# Mutations in a minibinder against a lipocalin-like domain-containing protein

The starting design was an 86-residue minibinder that lay across the strands and adjoining loops of a lipocalin-like domain-containing protein from Flavihumibacter. None of the binders was made or assayed, and all structures and outcomes are predictions.

Target sequence: MNIKRNLLTAAILISVKLASAQDCKLHRTTDDFSGKPKVTTGFIEFDNAQLTIDATGREIDYFFVIRNRAANCIGDQSEALFQFAGVKTKIELRNTGGDNCNGFFHILMKGGQYTPAAVQKLSKMKVASITFTDRYGKKTIVELSPEQQDILLKASDCIAKEAKTLER

Starting design: GNIIPEEELLKEEKVVKVSYRGADGKKRTFFFLLKDGIVRVFKKEGDIARLIEEIPYDENAKKIVAYRFKGLDDYKKQNAVLSLLD

Predicted complex (target, then binder):
């Protein structure tokens, strides 16, 4: 083998290692409101919603931006029903954010020694759909493609794992 | 960075002051200023405010602001800031 072929082989191996290190695509920063380290997925796109997942200290926040005309008014009794693919399991979570008619939905979950139970499920099972019920009882269904189900599963798993490294 | 006295910042027509108490029990104070097509976020440090973020005043501004506010203690303060952007 000549030197040119050996250099190409080394470059391929380095590229594979870098790709594996970036599978989670999390960003580390400092949360300006708490002054504590934070990790975030950034915004993940679905057909009619966006999602960020943040971990700060022992807290994990799923923030959704719901984009349709039927379910824009979110209140403190508004709910998100997560239906998992291929199983009967469901979880139902309430908005923890402020009242608004912009489709902003926060699910802030506090962990202690253990990852929050809902996050444990979200990190292990694919979500097929999320149904948001606004404060007037109107429903918006966010359906996830198989690719989007994999993205959410991986993002939840990555956040759950990285959250354990925050604050020790 | 950009530092401004709190007294000068509070003279602005479109400014909202909000405070949050974190899980560490510490109170943090922020200002949201809408001016010249930009939403500027300042963190209070004694009698001064330090610019920490500039958000273009466009269709995404409310989303970014809502993203920055989390938890139940923040919902009324979040609405005050979102009203600034109306």
């Amino acid at each position: 083998m000549n030197i040119k072929r050996n250099l190409l082989t080394a470059a391929i191996l380095i590229s594979v290692k870098l790709a594996s290190a970036q599978d989670c695509k999390l960003h580390r920063t400092t949360d300006d409101f708490s002054g504590k380290p934070k990790v975030t997925t950034g915004f993940i796109e679905f057909d009619n919603a966006q999602l960020t997942i943040d971990a700060t200290g022992r807290e994990i926040d799923y923030f959704f931006v719901i984009r349709n005309r039927a379910a824009n008014c979110i209140g403190d009794q508004s709910e998100a029903l997560f239906q998992f693919a291929g199983v009967k399991t469901k979880i139902e979570l309430r908005n923890t954010g402020g009242d608004n008619c912009n489709g902003f939905f926060h699910i802030l979950m506090k962990g202690g020694q253990y990852t929050p139970a809902a996050v444990q499920k979200l990190s292990k099972m694919k979500v097929a759909s999320i149904t948001f019920t606004d404060r007037y009882g109107k429903k918006t269904i966010v359906e996830l493609s198989p690719e989007q189900q994999d993205i959410l599963l991986k993002a939840s798993d990555c956040i759950a794992k990285e959250a354990k490294t925050l604050e020790r | 960075g950009n530092i401004i006295p709190e007294e000068e910042l509070l003279k602005e027509e479109k400014v909202v002051k909000v405070s949050y108490r974190g899980a560490d029990g510490k109170k943090r104070t922020f200002f949201f200023l809408l001016k010249d097509g930009i939403v500027r976020v300042f963190k209070k440090e004694g009698d001064i405010a330090r610019l920490i973020e500039e958000i273009p005043y466009d269709e995404n501004a409310k989303k970014i602001v809502a993203y920055r506010f989390k938890g139940l203690d923040d919902y009324k303060k979040q609405n005050a800031v979102l009203s600034l952007l109306d």

The binder's second helix crossed target Phe43, Phe63 and Phe104 and reached the acidic Asp54 and Asp61. Binder Tyr20, Arg28, Phe30 and Phe69 gathered around target Phe33, in a loop, while the third helix met the loop around target Asp99. Each step modified the best design so far, called the parent.

## The helices against the target's sheet

Step 1 made Tyr67His in the second helix, where tyrosine had hydrogen-bonded to target Lys38 and Asp54 and touched Thr52 and Phe63. The modelled interface improved, and the mutation was kept. Histidine retained target Asp54 and Phe63 and hydrogen-bonded to Thr52 instead of Lys38. A compact polar ring may fit this partly polar site better.

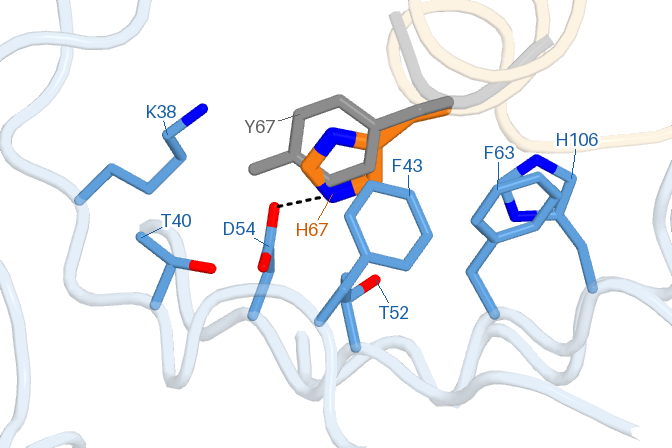
Tyr67His, with the old side chain gray, the new one orange, and target residues including Lys38, Thr52, Asp54 and Phe63 blue. Here and below, any dashes link polar atoms that lie close in one sampled model; only those that persist from model to model count as bonds in the text.

Step 2, Leu82Pro, replaced a third-helix leucine that grazed target Phe104. The variant came out behind in the prediction and was dropped. Proline made no lasting target contact and, lacking a backbone amide hydrogen, probably disturbed the helix.

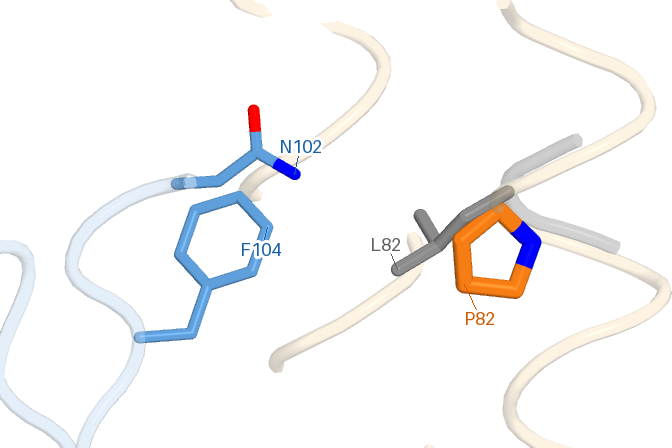
Leu82Pro beside target Asn102 and Phe104.

In step 3, Lys62Met changed a second-helix lysine resting on target Phe104. The modelled interface deteriorated, so lysine stayed. Methionine still touched that ring, but contacts elsewhere with target Asp32, Thr96 and Gly98 disappeared. The position may favor a charged tip on its flexible chain.

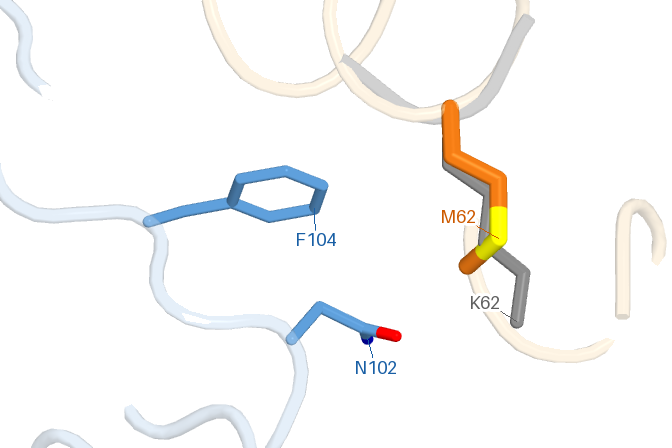
Lys62Met beside target Asn102 and Phe104.

## The target's Phe33 loop and acidic patch

Step 4 introduced Gly22Ala in the second strand, where glycine had no persistent target contact. This design came out ahead in the prediction and became the parent. Alanine brushed target Phe33, a small addition, so stiffening of the strand may also have contributed.

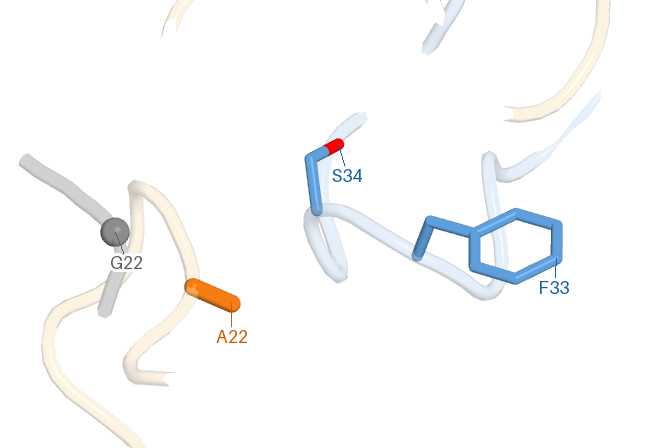
Gly22Ala near target Phe33 and Ser34.

Step 5 combined Arg28Thr and Lys70Asn. The third-strand arginine had skimmed the target from Asp32 to Gly35, and the second-helix lysine had lain against target Asp54, Asp61 and His106. The pair fell behind in the prediction and was discarded. Threonine lost touch with the loop, and asparagine kept only target Asp61. Shorter reach at either position could have been responsible.

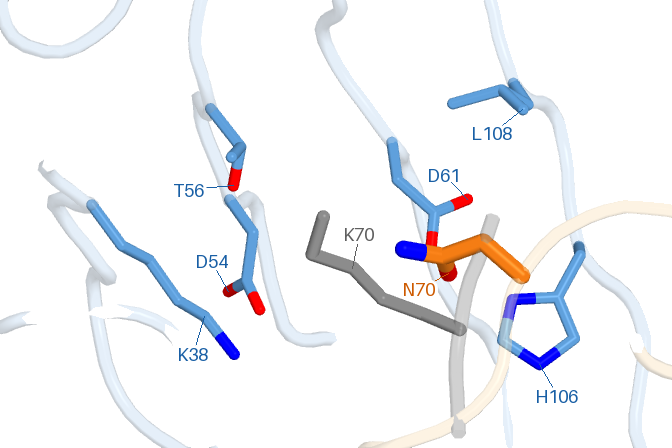
Lys70Asn among target Asp54, Asp61 and His106.

Step 6, Lys70Arg, changed the same lysine beside target Asp54, Asp61 and His106. The prediction was essentially level, and the parent stood. Arginine formed salt bridges with target Asp31 and Asp54 and a hydrogen bond to Thr56, but repulsion from nearby target Lys38 may have offset them.

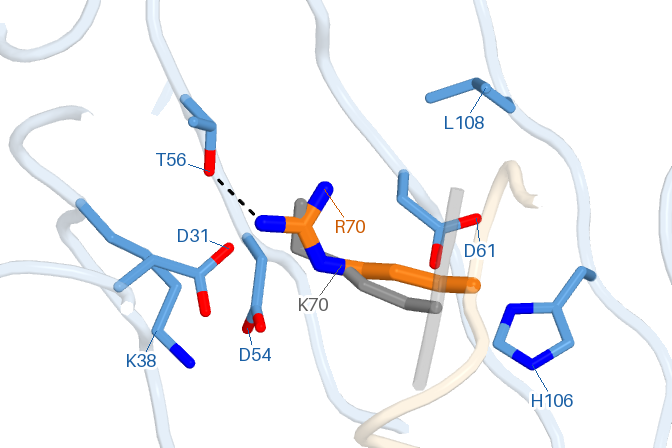
Lys70Arg among target Asp31, Lys38, Asp54 and Thr56.

In step 7, Asp73Lys reversed the charge of a binder loop residue that had no regular partner on the target. The modelled interface improved, and the lysine was carried forward. It formed a salt bridge with target Glu59 and leaned on Leu108, while binder Lys70 gained a salt bridge to target Asp61. Better charge matching apparently outweighed the proximity of target Lys110.

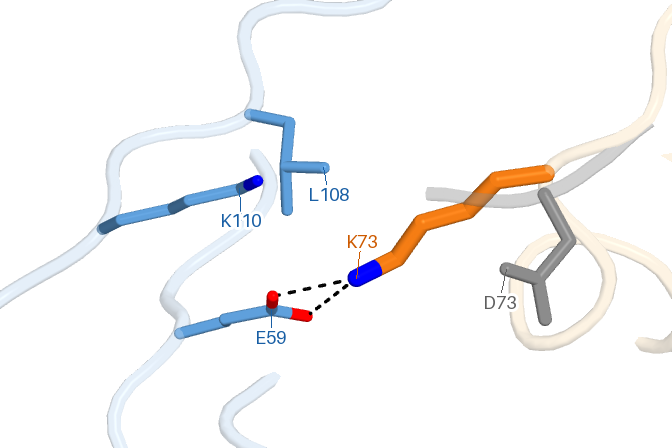
Asp73Lys near target Glu59, Leu108 and Lys110.

## The surface around target Phe104

Step 8 made Lys62Tyr, replacing a lysine that in this parent hydrogen-bonded to target Asn102. The prediction put the variant behind, and it was set aside. Tyrosine lay against target Phe104 without that bond, suggesting that nonpolar contact was a poor substitute for the amino group.

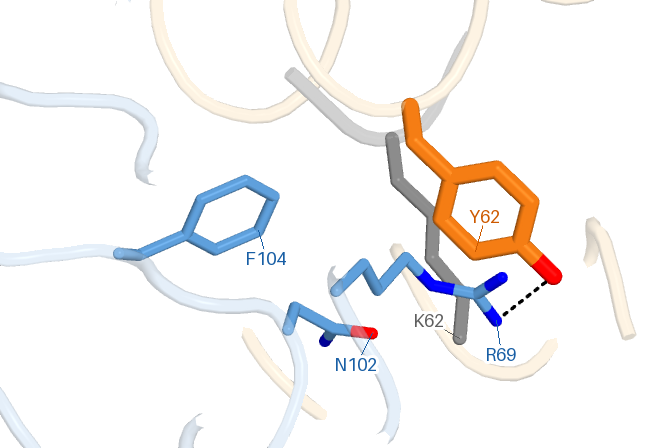
Lys62Tyr beside target Asn102 and Phe104.

Step 9 paired Lys63Arg with Leu82Phe. The second-helix lysine had touched target Phe43, Val65 and Phe104 and hydrogen-bonded to Gln50, and the leucine had rested on target Phe104. The modelled interface deteriorated sharply, and neither mutation was kept. Arginine lost the Val65 contact and Gln50 bond on the target, while phenylalanine stayed on Phe104. Either larger side chain might have crowded this surface.

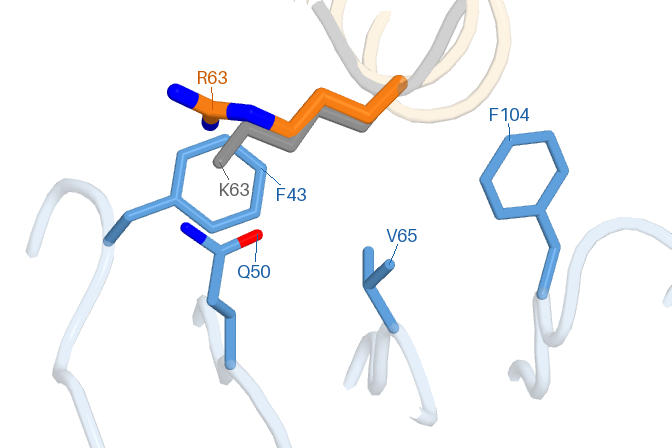
Lys63Arg among target Phe43, Gln50, Val65 and Phe104.

In step 10, Lys63Trp alone replaced the lysine that bonded to target Gln50 and lay on the neighboring hydrophobic patch. It came out far behind in the prediction, leaving the parent unchanged. Tryptophan touched the same residues plus target Phe63 but lacked the hydrogen bond. Its bulk may have kept the helix from seating well.

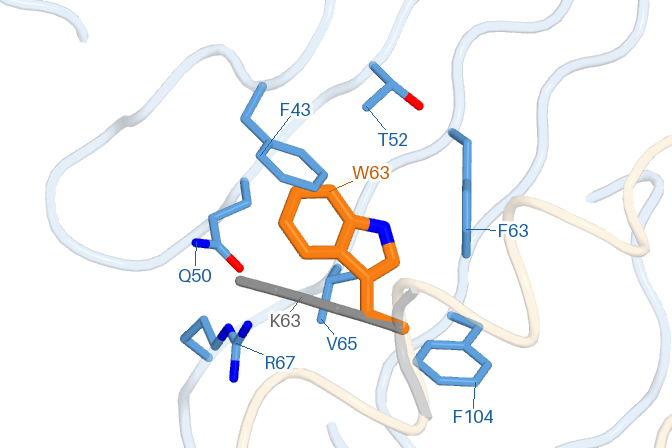
Lys63Trp among target Phe43, Gln50, Phe63, Val65 and Phe104.

## Side chains around target Asp32 and Phe33

Step 11, Arg28Tyr, removed an arginine then hydrogen-bonded to the backbone of target Asp32. The modelled interface deteriorated, and arginine was retained. Tyrosine only grazed that residue, and binder Lys70 lost its salt bridge to target Asp61. A long, flexible donor probably reaches this backbone more easily.

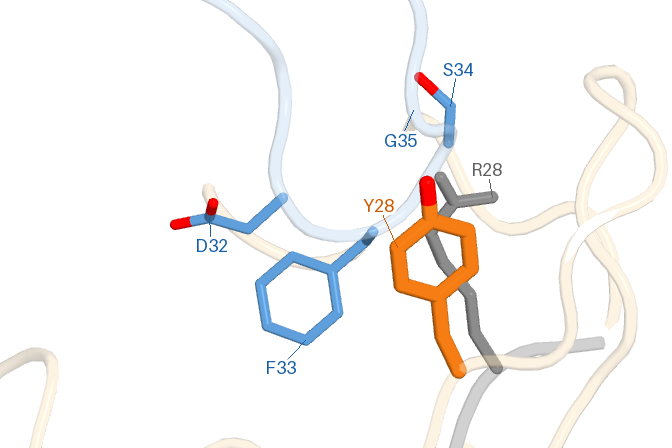
Arg28Tyr beside target Asp32, Phe33, Ser34 and Gly35.

Step 12 introduced Phe69Ile in the second helix, where phenylalanine had sat against target Phe33. The variant moved ahead in the prediction and became the parent. Isoleucine kept that contact, and binder Tyr75 reached target Thr96, although binder Arg28 lost its backbone bond. These contacts did not clearly explain the gain.

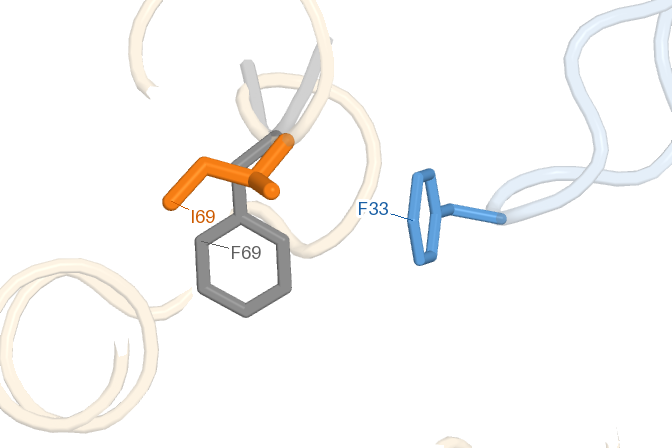
Phe69Ile beside target Phe33.

In step 13, Leu72Ala shortened another second-helix residue touching target Phe33. The prediction scarcely moved, and leucine stayed. Alanine had no stable target contact, but binder Ala23 and Asp24 engaged the target from Ser34 to Lys36, perhaps compensating.

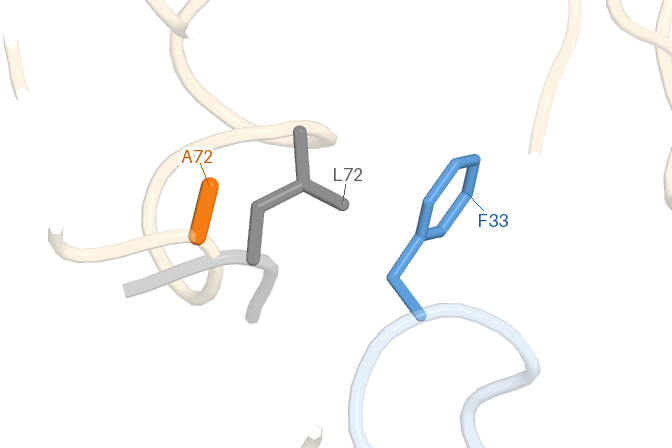
Leu72Ala beside target Phe33.

## The middle of the binder's second helix

Step 14 combined Lys63Ala and Lys70Asn. Binder Lys63 had touched target Phe43 and bonded to Gln50, while binder Lys70 had touched target His106 and formed salt bridges with Asp54 and Asp61. The modelled interface improved, and both mutations were kept. Alanine settled on target Phe43 and Val65, asparagine made only glancing contacts, and binder Ala23 and Asp24 engaged target Lys36 and Ser34. The smaller residues may have let the helix seat better, although neither was tested alone.

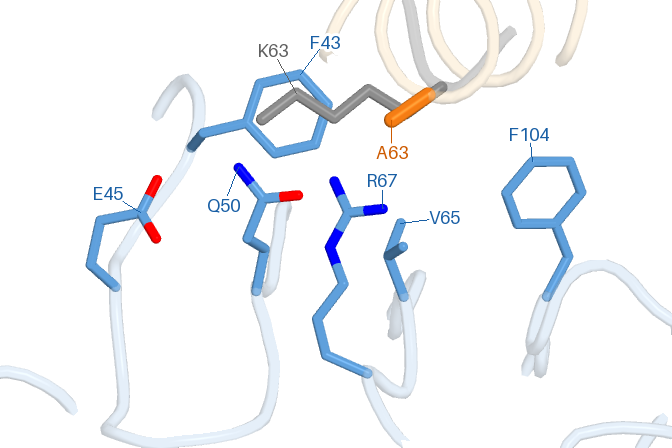
Lys63Ala among target Phe43, Gln50 and Val65.

Step 15, His67Asn, replaced a histidine that touched target Phe43, Thr52 and Phe63 and hydrogen-bonded to Asp54. The design came out far behind in the prediction and was dropped. Asparagine preserved the bond and the contact with target Phe63 but lost Phe43 and Thr52, and binder residues 22 to 24 released target Ser34 and Lys36. The ring's packing therefore seemed important alongside its hydrogen bonding.

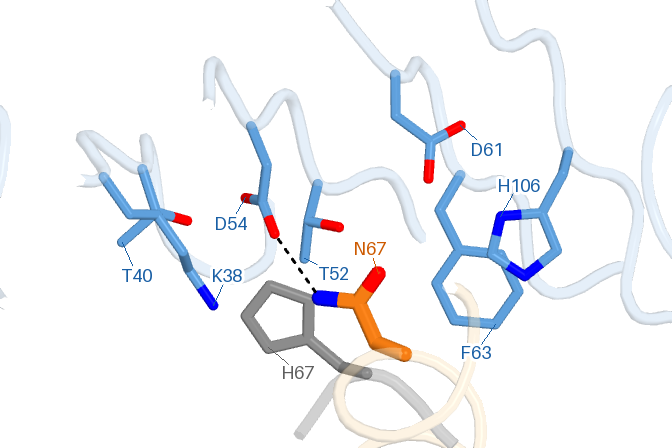
His67Asn among target Thr52, Asp54 and Phe63.

## The resulting design and the target's preferences

The best design came from step 14 and carried Gly22Ala, Lys63Ala, Tyr67His, Phe69Ile, Lys70Asn and Asp73Lys. It finished far ahead of the start in the prediction, with a confidently modelled interface.

Final design: GNIIPEEELLKEEKVVKVSYRAADGKKRTFFFLLKDGIVRVFKKEGDIARLIEEIPYDENAKAIVAHRINGLKDYKKQNAVLSLLD

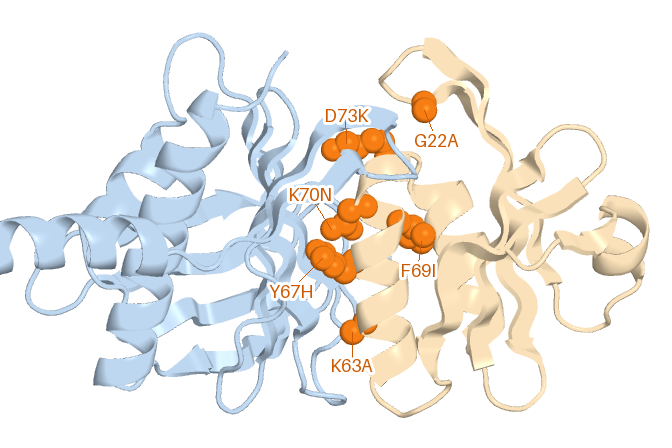
The final complex, with the target pale blue, the binder pale orange, and side chains differing from the start as orange spheres.

Against the target's sheet, the predictions favored a helix with histidine at binder position 67, bonding to target Asp54 while packing among aromatic rings. Alanines at 63 and 66 covered the hydrophobic patch, though the former was supported only together with asparagine at 70. Lysine was preferred at binder positions 62 and 73, facing target Asn102 and Glu59, respectively.

Around the target's Phe33 loop, the favored binder had alanine at 22, isoleucine at 69 and arginine at 28, alongside its unchanged Tyr20 and Phe30. The predictions disfavored bulk at 63, methionine or tyrosine at 62, tyrosine at 28, asparagine at 67 and proline in the helix at 82.